An antibody Fv against a VOC family protein

The starting design is an antibody Fv whose heavy and light chains both rest against a VOC family protein from Pseudomonadota. Every effect on binding described here is a prediction, and the structures too are computed rather than measured.

Target: MEFHQGRLIDHVHLRVRDLDASREFYQAVLGALGRRFTHEGEDFFASDELYVDAADRYESRVHLAFQAADHDAVERFYEAGLAHGGRDNGVPGERNYHPGYYACFLLDPDGNNIEAVYHGPTKRSADEIVVEG

Starting design: VH: EVQLQESGPSLVKPSQTLSLTCSVTGDSNEFYAWSWIRKFPGNKLEYMGYIFPFGREAYHPSLKSRISITRDTSKNQYYLQLNSVTTEDTATYYCARFSAKYWGQGTSVTVSS VL: DIVLTQSPATLSVTPGDSVSLSCRASQSVSSQLHWYQQKSHESPRLLIKYAQRLESGIPSRFSGSGSGTDFTLSINSVETEDFGMYFCQQLYEPPMTFGGGTKLEIK

This is the structural model for those sequences.
Amino acid sequence: MEFHQGRLIDHVHLRVRDLDASREFYQAVLGALGRRFTHEGEDFFASDELYVDAADRYESRVHLAFQAADHDAVERFYEAGLAHGGRDNGVPGERNYHPGYYACFLLDPDGNNIEAVYHGPTKRSADEIVVEG
Amino acid sequence: EVQLQESGPSLVKPSQTLSLTCSVTGDSNEFYAWSWIRKFPGNKLEYMGYIFPFGREAYHPSLKSRISITRDTSKNQYYLQLNSVTTEDTATYYCARFSAKYWGQGTSVTVSS
Amino acid sequence: DIVLTQSPATLSVTPGDSVSLSCRASQSVSSQLHWYQQKSHESPRLLIKYAQRLESGIPSRFSGSGSGTDFTLSINSVETEDFGMYFCQQLYEPPMTFGGGTKLEIK
């Protein structure tokens, strides 16, 4: 079985209630996936397509899934999140979405449903978009 | 596969600081988090604390006032300092990858005069 | 702190017997429970993760079950290499805690 996923979403902006709590959580879970924040300041942080700052008029409510390289990365993501302000929303395990789908789910400090998923062996046609300037 | 090795003194006097080093070799990743765990006489295990790559440490509440966990990423080394030790700190000390998947061999530390 | 109570404290068996070890949590830990084995003069070894998931390289005679507050580690047909200490650990909330252990010994 083979299916293809494109790159439709350019970026995601999360508006959160407590930026310091969210910074602690996302630093831990994205770190478990081998990712650093690409930019950050006193009033925001960002990692590639993800931008997070404090809520002004509304707070984000979303389900987001992050790609993991293997089962171990899914498990590290889950355990790091629990240690850093996350709450359980689905222990690492196989899901019946397709064969080899291995995922975990956490609630972030705002209650967003945050997933790490490993699809099994995959191929990438490209790793990044290069913007020339 | 990752290899962990604890090193440090096997005997420490009461009121002194216990300093231990965890050396990591093999499949190391700058983004891994590392833990210290100890096993008392009588086989009781205590999760002492951990350090994440971006600076967050967390410690067992009973140790918070006298424990420090630090890292030197250039050496792949992780350090435990436990101040003001007493005989109740006599234990085997382990480092482990967070949460506790890979463990070092352990180092036995006795606190006595 | 979440207290994990393991029973029995000691379990004496003959190789070939099947056994069950209990871990009870003072509050629900969902399925956030690991099981470890520690033989004499060795480091702890992860056996079961997330209550029921067998760690890679662990013999299939080991299995885990339970959720919430009551958890069981089962060993089908104990082998001589299985004697030692067994610990449960919760990861549901900090501080992460261990049970007091069960010693599996030869009868």

Numbering runs sequentially along each chain, not by an antibody convention. The interface centres on the target helix carrying D72, E75, R76, Y78, E79 and A80. Target E79 accepts hydrogen bonds from heavy S99, light H34 and light Y50, while heavy R97 and K101 pair with target D72, and light K49 with target E75. Heavy F31 and F54 lie near target R36, heavy F52 covers target A80 and H84, and light Q32 reaches target Y78 and D88. Each variant is built on the best design so far, called the reference, and compared with it.

1. Q: What does heavy R56K do in CDR-H2? A: Predicted affinity rises. Lysine lies against target E24 just as arginine does, keeping the positive charge with a smaller end group. The unchanged contact does not explain the gain. This variant becomes the reference.

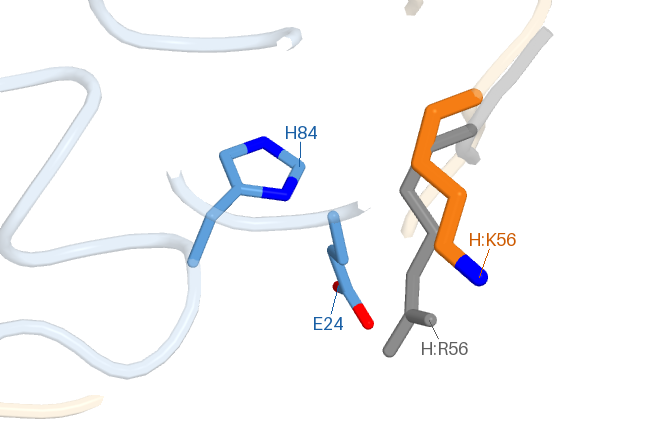
Heavy R56K near target E24 and H84, with the old side chain gray, the new one orange and target residues blue. Dashes in these pictures mark polar contacts in a single prediction; some don't hold up in repeat predictions, and the text doesn't count them.

2. Q: How does light Y92L, in CDR-L3, fare? A: It is predicted to bind worse and is dropped. Neither tyrosine nor leucine holds a steady contact with the target, but light Q32 loses its hydrogen bond to target D88. The ring may help position its neighbours, so that replacing it has an indirect cost.

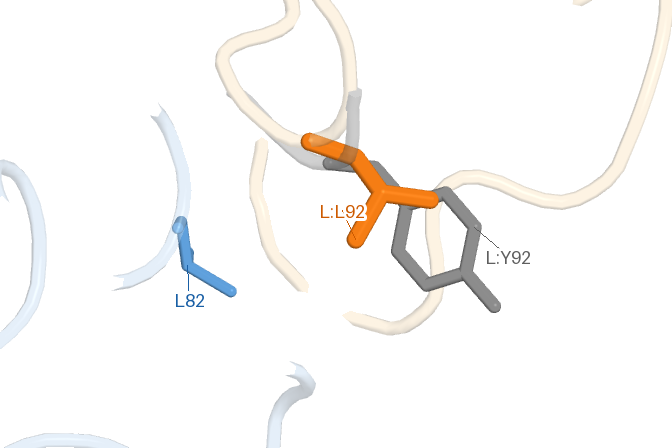
Light Y92L with target L82.

3. Q: What happens when heavy F52D is combined with light S30N/R53T? A: The variant scores below the reference and is set aside. In CDR-H2, heavy F52 covers target A28, A80 and H84, whereas aspartate offers only a hydrogen bond to H84. In CDR-L1, light N30 gives up serine's hydrogen bond to target D88. In CDR-L2, the short light T53 hardly reaches target P92 and Y102, which arginine engages. New hydrogen bonds from heavy Y32 and K56 apparently do not compensate, and this variant alone cannot apportion the loss.

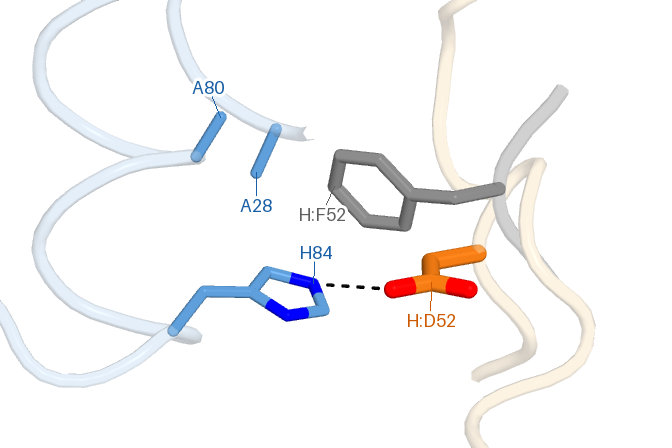
Heavy F52D with target A28, A80 and H84.

4. Q: What comes of heavy Y32W in CDR-H1? A: Predicted affinity falls sharply. Tyrosine rests against target R76, but with tryptophan the complex has no reliably modelled arrangement, so there are no new contacts to interpret. The larger ring may be hard to accommodate in this particular background. The reference stands.

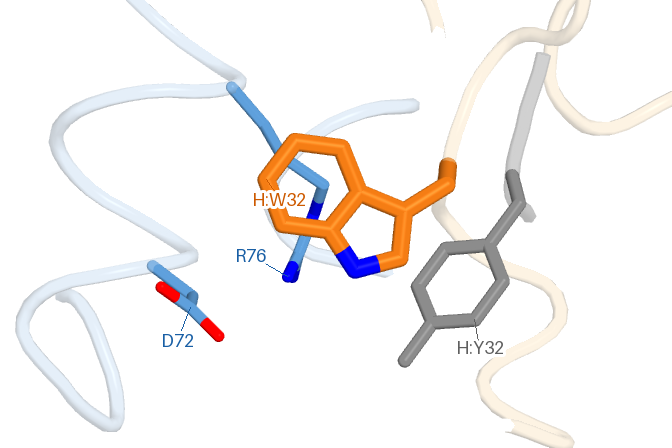
Heavy Y32W with target D72 and R76.

5. Q: What does light S30N do by itself? A: It is predicted to be neutral and is not adopted. Serine's hydrogen bond to target D88 gives way to a glancing contact from asparagine. That bond therefore seems dispensable, and the loss in variant 3 more likely comes from the other mutations.

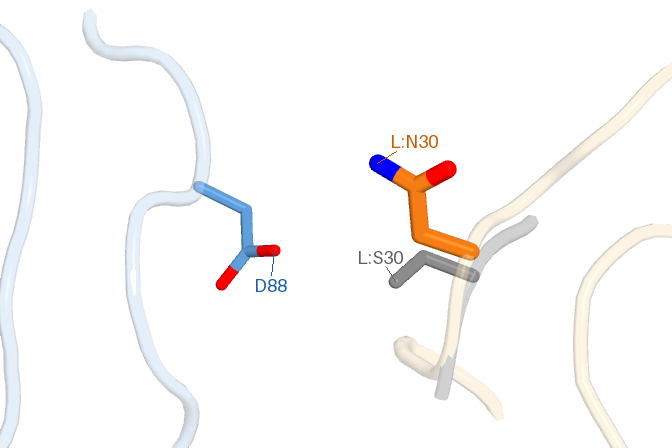
Light S30N with target D88.

6. Q: What is the effect of light P94L in CDR-L3? A: It is predicted to be strongly deleterious and is discarded. Proline sits against target A83, while the leucine variant cannot be placed on the target with confidence. Proline restricts the backbone, so it may hold this loop in a useful shape that leucine does not preserve.

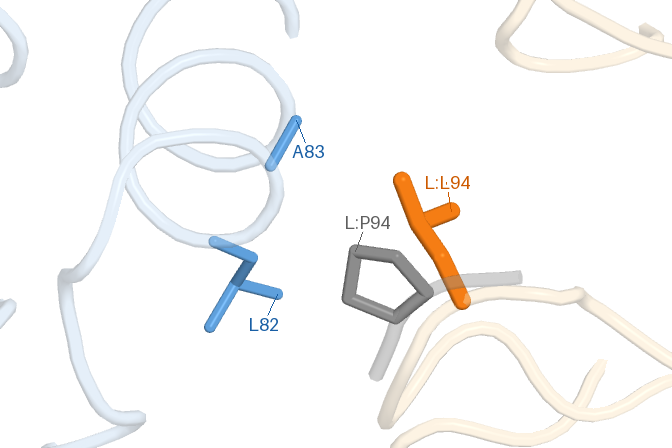
Light P94L with target L82 and A83.

7. Q: How does heavy Y32W fare together with light Q32V/P95S? A: This combination is predicted to bind better and becomes the reference. Heavy W32 spans target D72 as well as R76. In CDR-L1, light V32 stays against target Y78 and D88 without glutamine's hydrogen bonds, and in CDR-L3, light S95, like the proline before it, has no steady target contact.

The surrounding interface shifts too: heavy E30 and F31 leave target R36, while heavy F31 gains target R76, heavy Y50 gains target A83, and heavy F52 trades target A28 for E79. The light mutations may let the Fv settle in a way that accommodates tryptophan, which scores so poorly alone, but no single mutation can take the credit.

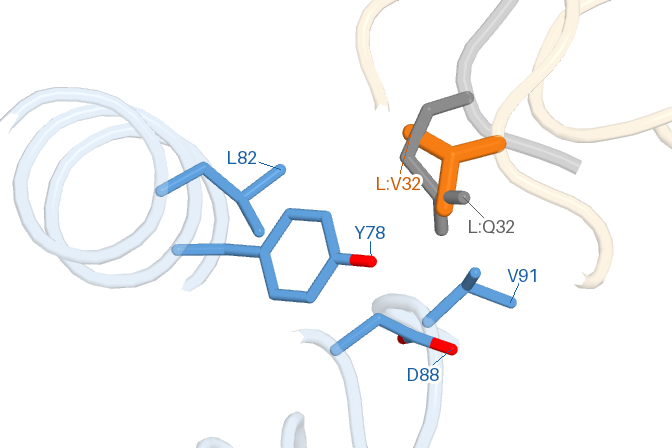
Light Q32V with target Y78, L82, D88 and V91.

8. Q: What does heavy F52D do as a single mutation? A: It scores far below the reference and is rejected. Phenylalanine now lies across target E79, A80, A83 and H84, while aspartate only brushes H84. The backbone hydrogen bond from heavy K56 to target H84 also goes. A small, charged side chain is probably a poor cover for exposed alanine methyl groups, especially beside the acidic E79.

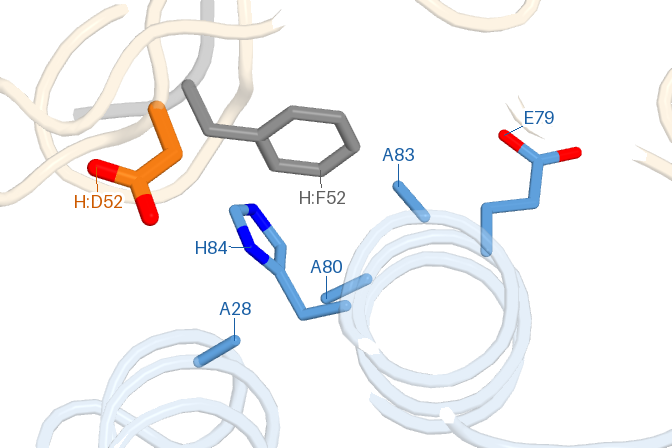
Heavy F52D with target A28, E79, A80, A83 and H84.

9. Q: How does light Y92L behave in the current reference? A: Predicted affinity falls steeply, so tyrosine stays. Here the ring rests on target D88, whereas leucine turns to target L82. Despite that new nonpolar contact, heavy F52 loses target E79 and heavy F98 loses target A83. Together with variant 2, this suggests that tyrosine supports the wider arrangement of the interface, whether or not it touches the target.

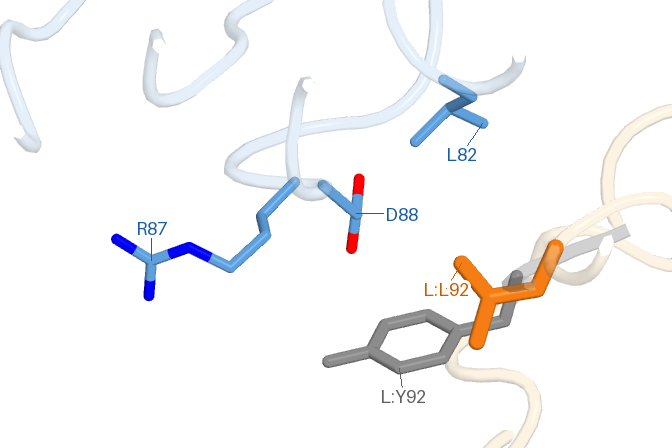
Light Y92L with target L82, R87 and D88.

10. Q: What about heavy A100M in CDR-H3? A: The variant is predicted to bind much worse and is not kept. Neither side chain makes steady contact with the target, yet heavy F98 loses target A83 and light Y50 loses its hydrogen bond to target E75. Methionine's bulk may disturb the short CDR-H3 or its fit against the light chain, though the contacts do not establish this.

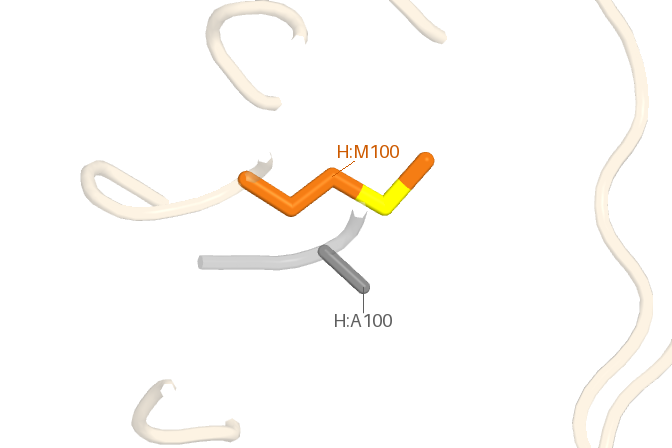
Heavy A100M, with no target residue close enough to be drawn.

11. Q: What follows from heavy F31Q in CDR-H1? A: Predicted affinity is about unchanged, and the reference is retained. Phenylalanine touches target G34 and R76, and glutamine keeps only R76, so an aromatic ring seems unnecessary here. Heavy F98 again loses target A83, which cautions against blaming that contact alone for losses in other variants.

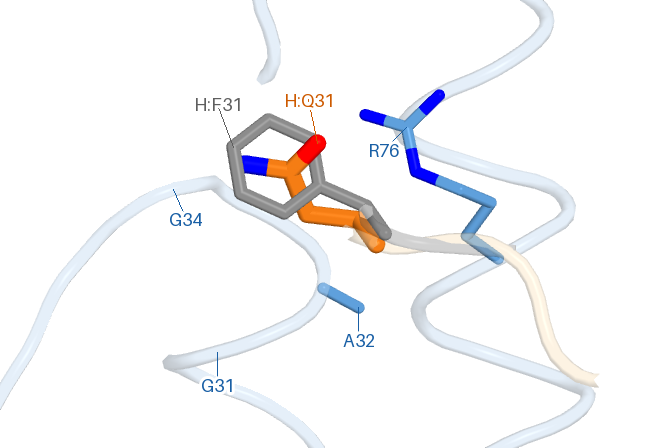
Heavy F31Q with target G31, A32, G34 and R76.

12. Q: What does light R53P do in CDR-L2? A: It is predicted to be deleterious and is left behind. Arginine forms a salt bridge with target E75 and a hydrogen bond to target Y102, while proline makes no steady contact. The neighbouring light Y50 also loses its bond to target E75. Losing arginine's reach and charge is a plausible cause, although proline may strain the loop as well.

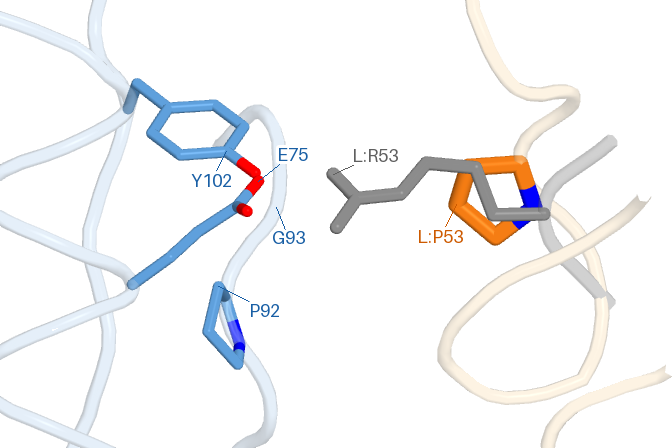
Light R53P with target E75, P92, G93 and Y102.

13. Q: How does heavy S99N fare alongside light Y92L/P94L? A: Predicted affinity falls a long way, and none of these mutations is carried forward. In CDR-H3, serine's hydrogen bond to target E79 is replaced by a marginal contact from asparagine. Light L92 only grazes target L82 and D88, although light L94 meets target A83 more fully than proline does in the reference. Both light mutations score poorly on their own, so the cost of heavy S99N remains unknown.

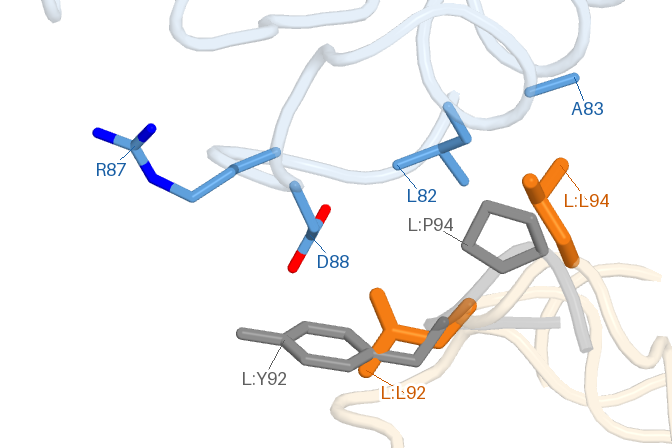
Light Y92L/P94L with target L82, A83, R87 and D88.

14. Q: What results from heavy G55F/F98M with light R53S? A: The variant scores well below the reference and is dropped. In CDR-H2, heavy G55 skims target H84, but phenylalanine finds no steady contact and may disfavor a turn that glycine permits. In CDR-H3, heavy M98 keeps target E79 but loses A83. Light S53 lacks arginine's bonds to target E75 and Y102, echoing variant 12. Any of these mutations could contribute.

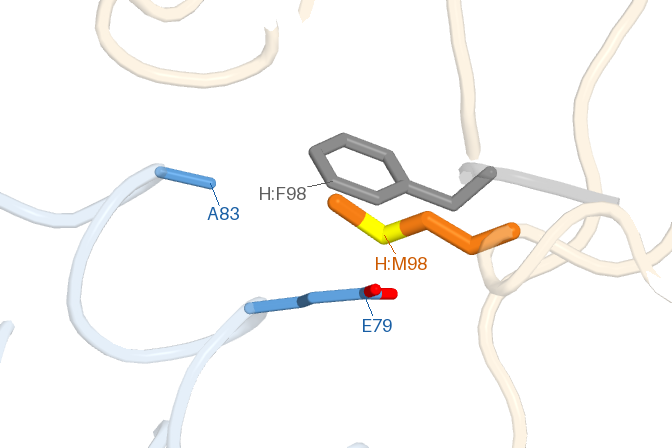
Heavy F98M with target E79 and A83.

15. Q: What does the charge reversal light E93K do in CDR-L3? A: It is predicted to bind worse, so glutamate stays. Neither residue contacts the target steadily. Elsewhere, heavy F31 loses target R76 and heavy F52 loses target E79, while heavy F54 gains target R36. A less favorable charge near target R87 is conceivable, but no direct contact accounts for the result.

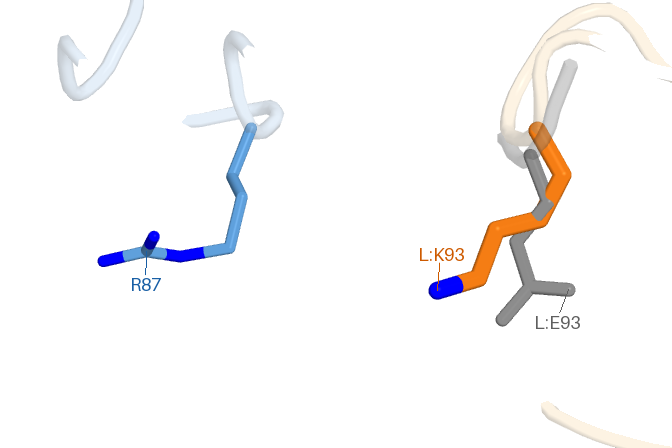
Light E93K with target R87.

16. Q: How does heavy F31L compare? A: It scores above the reference and replaces it. Leucine keeps phenylalanine's contacts with target G34 and R76, so the contacts alone do not explain the gain. With glutamine predicted to be neutral, one reading is that a compact nonpolar side chain fits this spot better than either a broad ring or a polar amide.

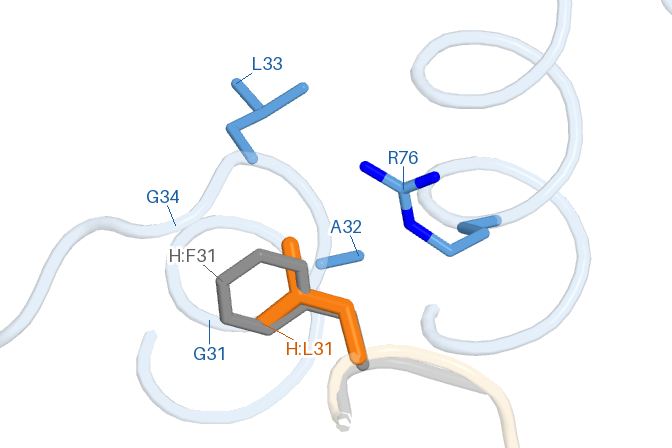
Heavy F31L with target G31, A32, L33, G34 and R76.

17. Q: What does heavy F52D do with heavy L31 in place? A: It is predicted to be strongly deleterious and is rejected. Aspartate again abandons target E79, A80 and A83 and scarcely reaches H84. Heavy Y50 picks up a hydrogen bond to target H84, but heavy K56 loses its own, and heavy S99 loses its bond to target E79. Every variant with this aspartate scores below its reference, which points to a need for nonpolar cover here.

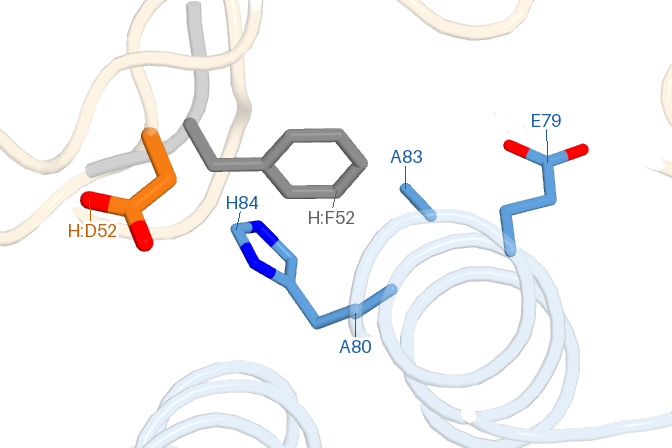
Heavy F52D with target E79, A80, A83 and H84.

The best design is variant 16, carrying heavy F31L/Y32W/R56K and light Q32V/P95S. It is predicted to bind far better than the start, with a confidently modelled interface.

Final design: VH: EVQLQESGPSLVKPSQTLSLTCSVTGDSNELWAWSWIRKFPGNKLEYMGYIFPFGKEAYHPSLKSRISITRDTSKNQYYLQLNSVTTEDTATYYCARFSAKYWGQGTSVTVSS VL: DIVLTQSPATLSVTPGDSVSLSCRASQSVSSVLHWYQQKSHESPRLLIKYAQRLESGIPSRFSGSGSGTDFTLSINSVETEDFGMYFCQQLYEPSMTFGGGTKLEIK

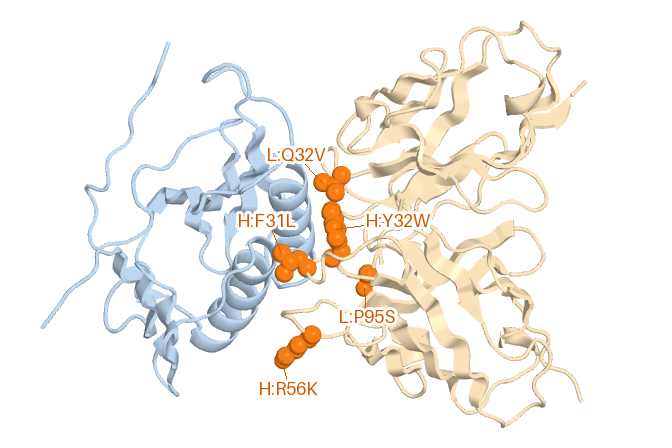
The whole final complex, with the target pale blue, the binder pale orange and the side chains that differ from the start as orange spheres.

What does this target want from a binder? The predictions favor nonpolar cover along its helix from D72 to A83, with polar partners for the acidic side chains. Heavy F52 is the clearest case, spreading its ring over target E79, A80, A83 and H84 alongside heavy F98 and Y50. Leucine is preferred at heavy 31, by target G34 and R76, and lysine over arginine at heavy 56. Heavy W32 is favored only in combination with light Q32V/P95S.

On the polar side, the predictions favor light R53, a long positive side chain that reaches target E75 and Y102. Light K49 and Y50 also engage target E75, and heavy S99 bonds to target E79, though none is tested alone. CDR-L3 does best with light Y92, E93 and P94 intact, while light 30 tolerates serine or asparagine. The changes to avoid are aspartate at heavy 52, methionine at heavy 100, proline at light 53, leucine at light 92 or 94, and lysine at light 93, even where the original residue makes no steady contact with the target.